# Reading a Minibinder's Interface with Peptidase Inhibitor I36

A leucine on one of the target's loops lies where two binder helices meet, with aromatic and charged residues sharing the site. The target is an Actinomycetes protein of peptidase inhibitor family I36, and its partner is a 94-residue minibinder. Every structure and binding outcome here is computed, not measured.

Target sequence: MTTTRKEAPRRRLGRLALVSGAALTLFAALPMSSAYADASGTFYYESATAGSQQIVDPPLHQCTLLYHATGASNQTNATARVYFDANCEREWGTLQPGQYSNNFGSKLYSVKFGS

Starting binder: GLFSKKRKSLSEENKRAFREFIRELWEREPDQEEVRRQARQAIDFLRANAGPLSEEAEDAVNDIFVFIEFKRTSSGASAADLEARVEELFAALQ

Backbone model:
């Protein structure tokens, strides 16, 4: 009797790549780690340079760039922590789900979702 | 004063190197992850060669790198605007 063992495939499910040419819309960042889930909903922000922007279903725990954000509305299901620098190191503060700020008082450069 | 916000000036050689680095990065149209990585390296380079950065200088660095990413997602951004932002950073380092 010959016994054949199959290894279960260990395949990480990635997010579909989103390709966008629209100047007014930031497409959702492609998750680079299958160990992280996405938030659900949309993070809207105003850019001093490019007007209204949005991040749809942003990845949790991954630092994401903001293009000169002056205010935002967090319509996702996750806490948004917003930062003065581009690498999520100098926190401005948080926007809980449903919270907004019309004016951060500064241009902010990154955001991370989740606690 | 002993706590002047002015920082050590960057050498002309280091300014030339930084301009070249920024122009090359601009032309590569880097993705967001590369932009973040290069922004951190730029901060480290400036601290090593010009001393602690004021809040104004850090903002100027961050502004350069998000502007580079903006080119990737938009038409109409110009190299002249990039160069002006780099010169604003150098002014903030003095």
């Amino acid at each position: 009797m010959t016994t054949t063992r199959k290894e279960a495939p260990r395949r990480r499910l990635g997010r579909l790549a989103l390709v966008s040419g629209a100047a007014l819309t930031l497409f959702a960042a492609l998750p680079m780690s299958s160990a992280y889930a996405d938030a659900s909903g949309t993070f809207y922000y105003e850019s001093a340079t490019a007007g209204s922007q949005q991040i749809v279903d942003p990845p949790l725990h991954q630092c994401t760039l903001l293009y000169h954000a002056t205010g935002a509305s967090n319509q996702t299901n996750a806490t948004a922590r917003v930062y003065f620098d581009a690498n999520c190191e100098r926190e401005w503060g948080t926007l809980q789900p449903g919270q907004y700020s019309n004016n951060f008082g500064s241009k902010l450069y990154s955001v991370k979702f989740g606690s | 004063g002993l706590f002047s916000k002015k920082r050590k000036s960057l050498s002309e050689e280091n300014k030339r190197a930084f301009r070249e680095f920024i122009r090359e990065l601009w032309e590569r149209e880097p993705d967001q992850e590369e932009v973040r990585r290069q922004a951190r390296q730029a901060i480290d380079f400036l601290r090593a060669n010009a001393g602690p950065l004021s809040e104004e200088a850090e903002d100027a660095v961050n502004d350069i790198f998000v502007f580079i990413e903006f080119k990737r997602t938009s038409s109409g951004a110009s190299a002249a605007d990039l160069e002006a932002r780099v010169e604003e950073l150098f002014a903030a380092l003095q």

Each candidate is built on the reference, the best design so far, and its changes carry forward only if it beats that reference. Changes always name binder residues.

## The salt bridges and backbone hydrogen bonds

Problem: Judge the R40M, E58I candidate: does predicted binding drop?

Solution: Yes, sharply. Binder R40, on helix 2, forms a salt bridge with target E89, and binder E58, on helix 3, forms one with target R90. Hydrophobic replacements cannot pair these charges, and no reliable complex emerges.

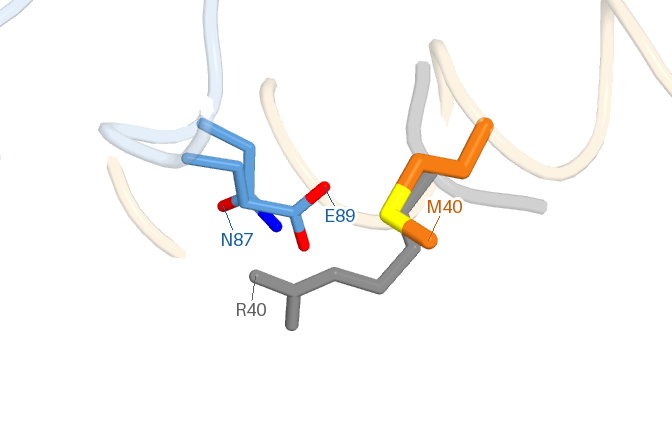
R40M beside target N87 and E89, with the old side chain gray, the new one orange and target residues blue. The close-ups each come from a single predicted structure, whose polar contacts are dashed; the description keeps to bonds found in a majority of the models.

Problem: Is Q32Y with N62L an upgrade over the reference?

Solution: No, it is a large predicted downgrade. Binder Q32 and N62 hydrogen-bond to the target backbone at L65 and A86, respectively. With both amides gone, the binder's placement becomes uncertain.

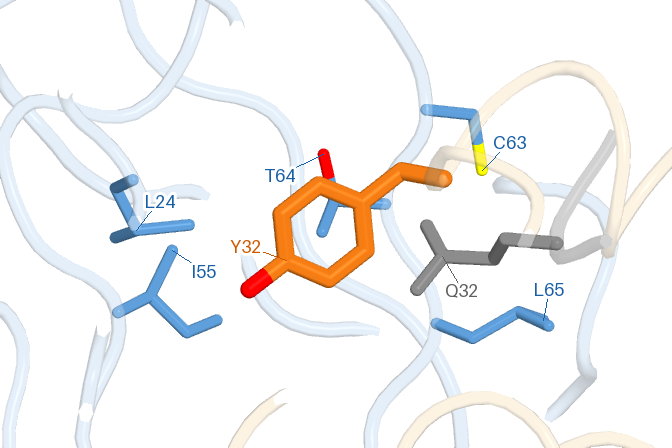
Q32Y near target C63, T64 and L65.

Problem: Would Q32M alone leave the design binding any differently?

Solution: Yes, far more weakly in the prediction. Glutamine rests against target T64 and L65. Methionine has similar reach but cannot replace its hydrogen bond, which may be why no clear binding mode remains.

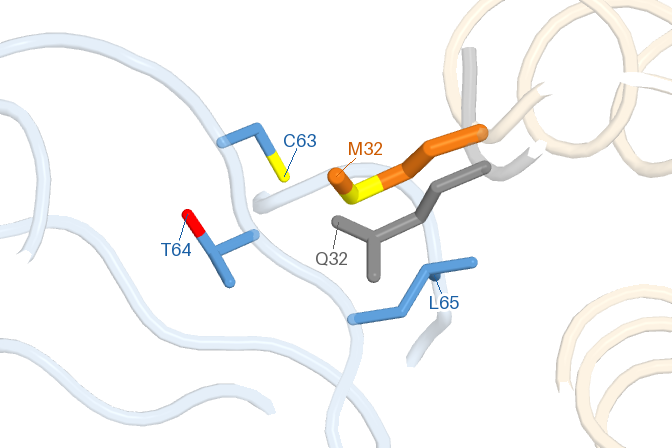
Q32M with target C63, T64 and L65.

Problem: Judge N62L by itself: does modelled binding drop?

Solution: Yes, it drops. Asparagine lies against target D85 and Y109 while bonding to the A86 backbone. Leucine is similar in size, so the uncertain docking suggests that the polar group matters.

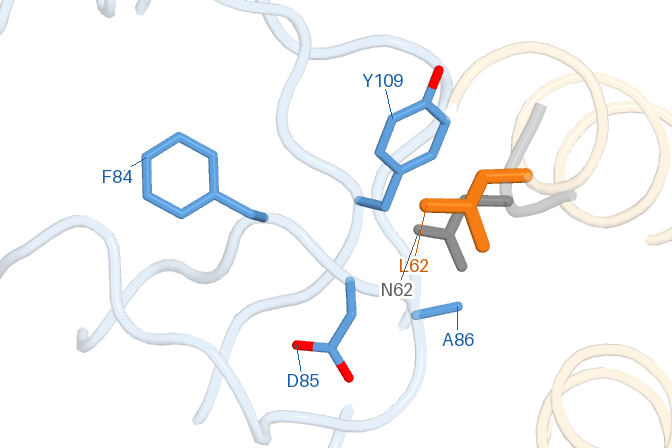
N62L among target F84, D85, A86 and Y109.

## Helix 3 and the aromatic patch

Problem: Is V66A with T73Y an upgrade?

Solution: No, it is a steep computed downgrade, without a dependable pose. Binder V66 nestles against target Y67, H68 and Y109, whereas binder T73 makes no lasting contact. Alanine may leave a hollow, or tyrosine may intrude.

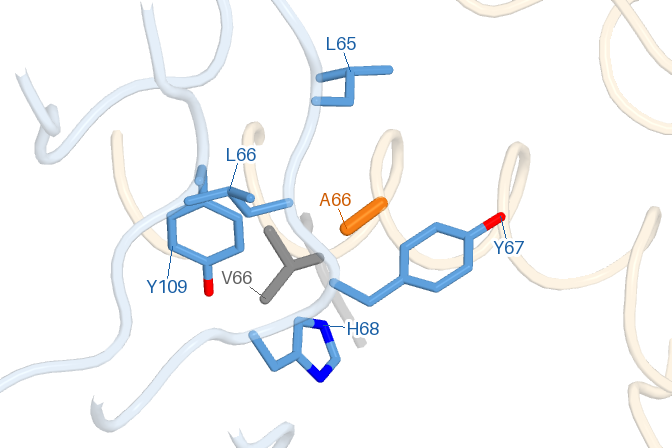
V66A facing target Y67, H68 and Y109.

Problem: Would F70I with R72W alter binding?

Solution: Yes, it is predicted to be much weaker. Binder F70 leans on target A50 and Y67, while binder R72 has no regular target partner. Losing the ring at 70 is a plausible cause, but the new complex is too uncertain to tell.

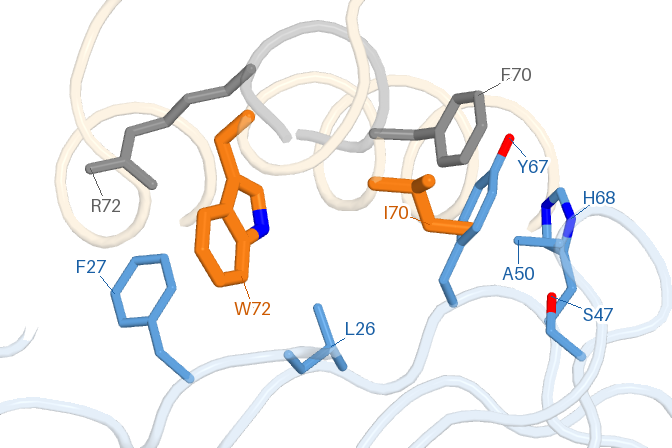
F70I and R72W laid onto the reference pose, near target A50, Y67 and H68.

## Along the target's loops

Problem: Judge R40F with N62D: does predicted binding fall?

Solution: Yes, a long way, and the binder finds no definite position. Phenylalanine cannot make the salt bridge to target E89, and aspartate would put negative charge near target D85. Either could hurt.

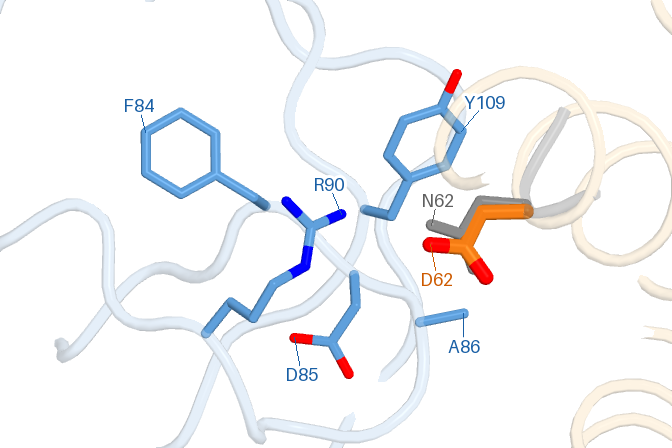
N62D beside target D85, A86 and Y109.

Problem: Is Q32T a step up from the reference?

Solution: No, it is a big step down in modelled binding, with no trustworthy placement. Threonine is polar but probably too short to reach the backbone of target L65 as glutamine does.

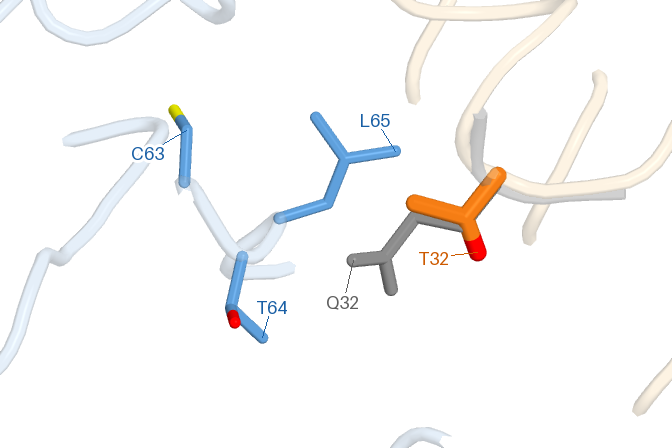
Q32T overlaid on the reference pose, with target C63, T64 and L65.

Problem: Would R40Y with F70R make any difference?

Solution: Yes, computed binding is far weaker and the docking unresolved. The candidate gives up both the charge facing target E89 and the ring against target Y67, so neither change can be blamed alone.

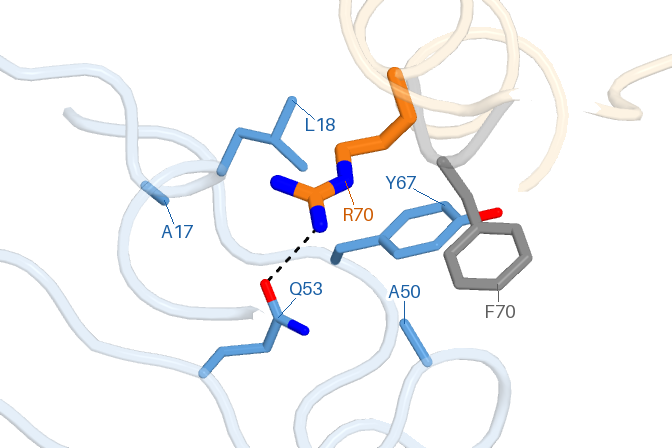
F70R near target A50, Q53 and Y67.

Problem: Judge R40E with E58L: does expected binding drop?

Solution: Yes, steeply. No convincing complex forms, perhaps because glutamate would repel target E89, which arginine attracts, and leucine cannot pair with target R90.

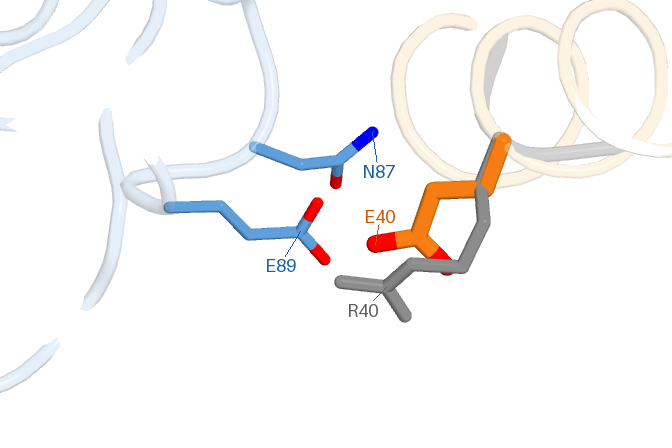
R40E placed on the reference pose, beside target N87 and E89.

## Around target C63 and Y109

Problem: Is R36I with D59E an upgrade?

Solution: Yes, a large predicted upgrade, and it becomes the reference. Binder R36 touches target C63, L65 and N87 and hydrogen-bonds to the C63 backbone. Isoleucine gives up that bond and fits against target C63, T64 and L65. Binder D59 only grazes target F84 and Y109, but the longer glutamate rests on Y109 and forms a salt bridge with target K107.

Binder F70 also gains contact with target L65 and L66. Hydrophobic fit and longer reach may both help, though their shares cannot be separated.

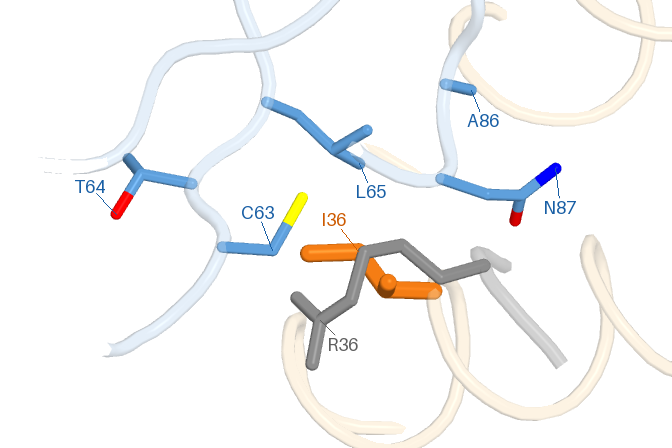
R36I with target C63, T64, L65 and N87.

Problem: Would E58W with N62I bind any differently from this new reference?

Solution: Yes, far more weakly by prediction, with no settled pose. These side chains can supply neither the salt bridge to target R90 nor the hydrogen bond to target A86.

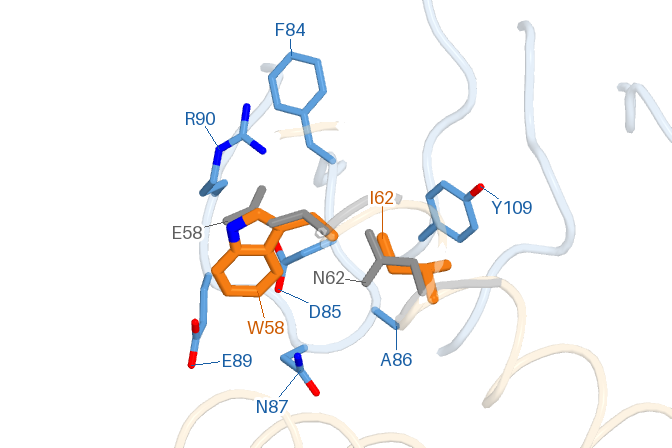
N62I and E58W superimposed on the reference pose, near target D85, A86, R90 and Y109.

Problem: Judge Q32T with D63T: does modelled binding decline?

Solution: Yes, greatly. Binder T32 loses glutamine's hold on target L65, and binder T63 merely brushes target H68 and Y109, to which aspartate hydrogen-bonds. The binder shifts, and its V35 and I36 come away from target L65 and C63, respectively.

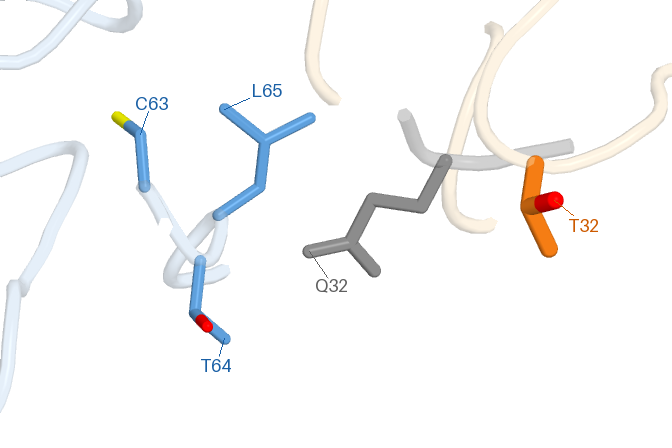
Q32T beside target C63, T64 and L65.

Problem: Is E33V with F70P an improvement?

Solution: No, predicted binding is much worse and the arrangement unclear. Binder E33 hardly meets target M32, whereas binder F70 covers target L65, L66 and Y67. Proline removes that ring and may distort helix 3, making it the likelier cause.

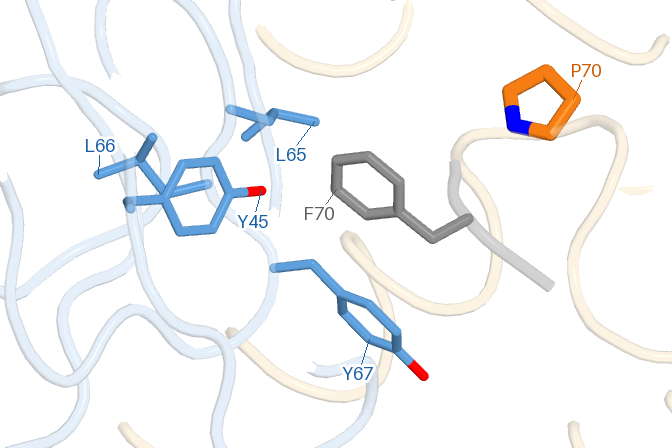
F70P laid onto the reference pose, with target Y45, L65, L66 and Y67.

Problem: Would E33Q leave the design binding any differently?

Solution: Yes, more strongly in the prediction, so it joins the reference. Glutamate only skims target M32. With glutamine the pose adjusts, and the residue lies against target Q62 and hydrogen-bonds to the backbone of target C63. An amide can donate a hydrogen bond where a carboxylate cannot, which probably explains the gain.

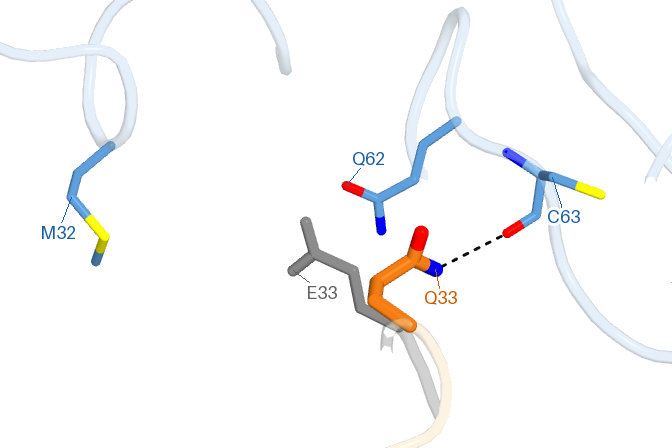
E33Q near target M32, Q62 and C63.

## Around target L65 and N87

Problem: Judge A39I with E69D: does computed binding drop?

Solution: Yes, heavily. Binder A39 lightly touches target A86 and N87, but isoleucine finds no stable contact. Binder D69, like glutamate, meets target L65. However, the binder moves, and its Q32 loses both packing and hydrogen bonding at target L65, so the damage may be indirect.

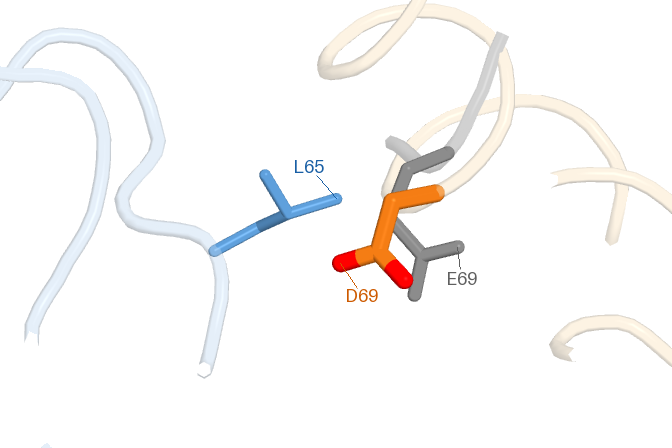
E69D beside target L65.

Problem: Is Q33A with R40E an upgrade?

Solution: No, it is a major predicted downgrade. Alanine loses the contacts with target Q62 and C63, while glutamate sets a like charge near target E89 in place of a salt bridge. The pose shifts, and binder E58 also parts from target R90.

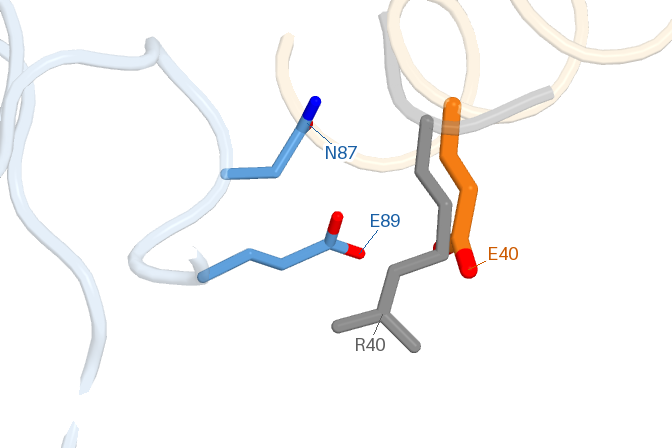
R40E with target N87 and E89.

Problem: Would E69H with T73Q affect binding?

Solution: Yes, modelled binding strengthens, and both changes enter the reference. Histidine sits against target L65 as glutamate does, and binder Q73 just reaches target Q53, where threonine has no steady partner. Binder E59 and N62 gain packing on target Y109 and A86, respectively, while binder Q33 leaves target Q62. A largely neutral ring may suit the leucine better, but these contacts do not clearly explain the gain.

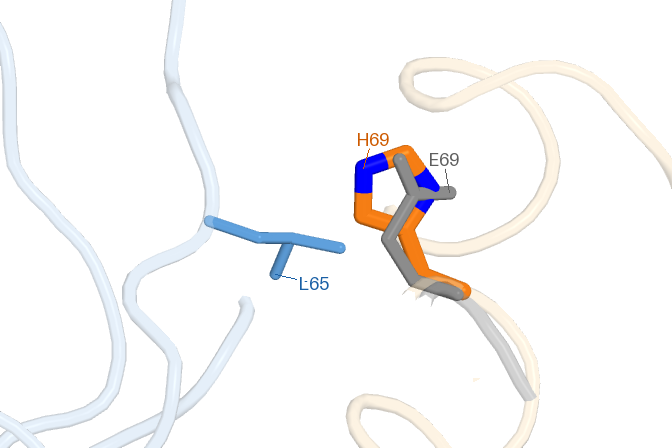
E69H next to target L65.

Problem: Judge V66L: does predicted binding drop?

Solution: Yes, it drops. Valine fits against target Y67 and Y109, and leucine keeps both while adding target L65 and H68. Contacts alone do not explain the loss, though the larger side chain may crowd the patch.

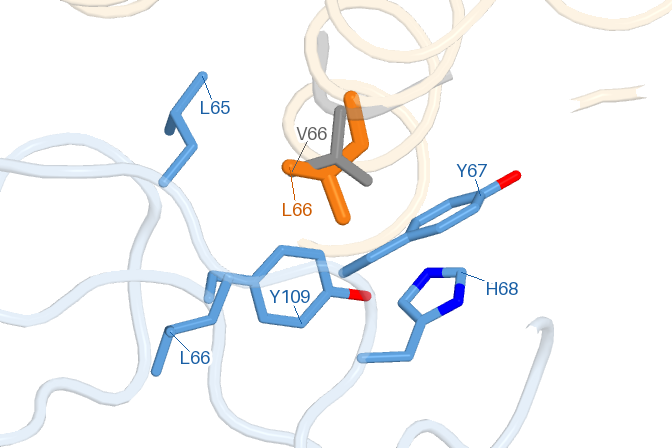
V66L among target L65, Y67, H68 and Y109.

## The whole interface

The best design carries E33Q, R36I, D59E, E69H and T73Q. It is predicted to bind far better than the start, with a confidently modelled interface.

Final binder: GLFSKKRKSLSEENKRAFREFIRELWEREPDQQEVIRQARQAIDFLRANAGPLSEEAEEAVNDIFVFIHFKRQSSGASAADLEARVEELFAALQ

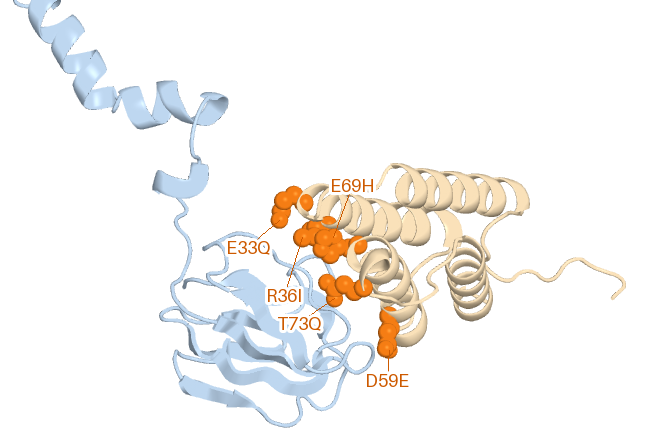
The final complex, with the target pale blue, the binder pale orange and side chains that differ from the start as orange spheres.

What does this target want? The predictions favor amides that hydrogen-bond to its loop backbone: binder Q32 to target L65, Q33 to target C63, and N62 to target A86. Single changes support each of these choices. They also favor a compact valine at binder position 66, against target Y67 and Y109.

The remaining preferences come from paired changes and are less certain. Around target L65, the predictions favor hydrophobic I36 and the rings of H69 and F70 on the binder. They favor complementary charges, with binder R40, E58 and E59 facing target E89, R90 and K107, respectively, and binder D63 hydrogen-bonding to target H68 and Y109.

The predictions argue against replacing the amides with hydrophobic or shorter side chains, placing an acid opposite target E89, removing the binder's ring at 70, or enlarging its valine at 66 simply to touch more of the target.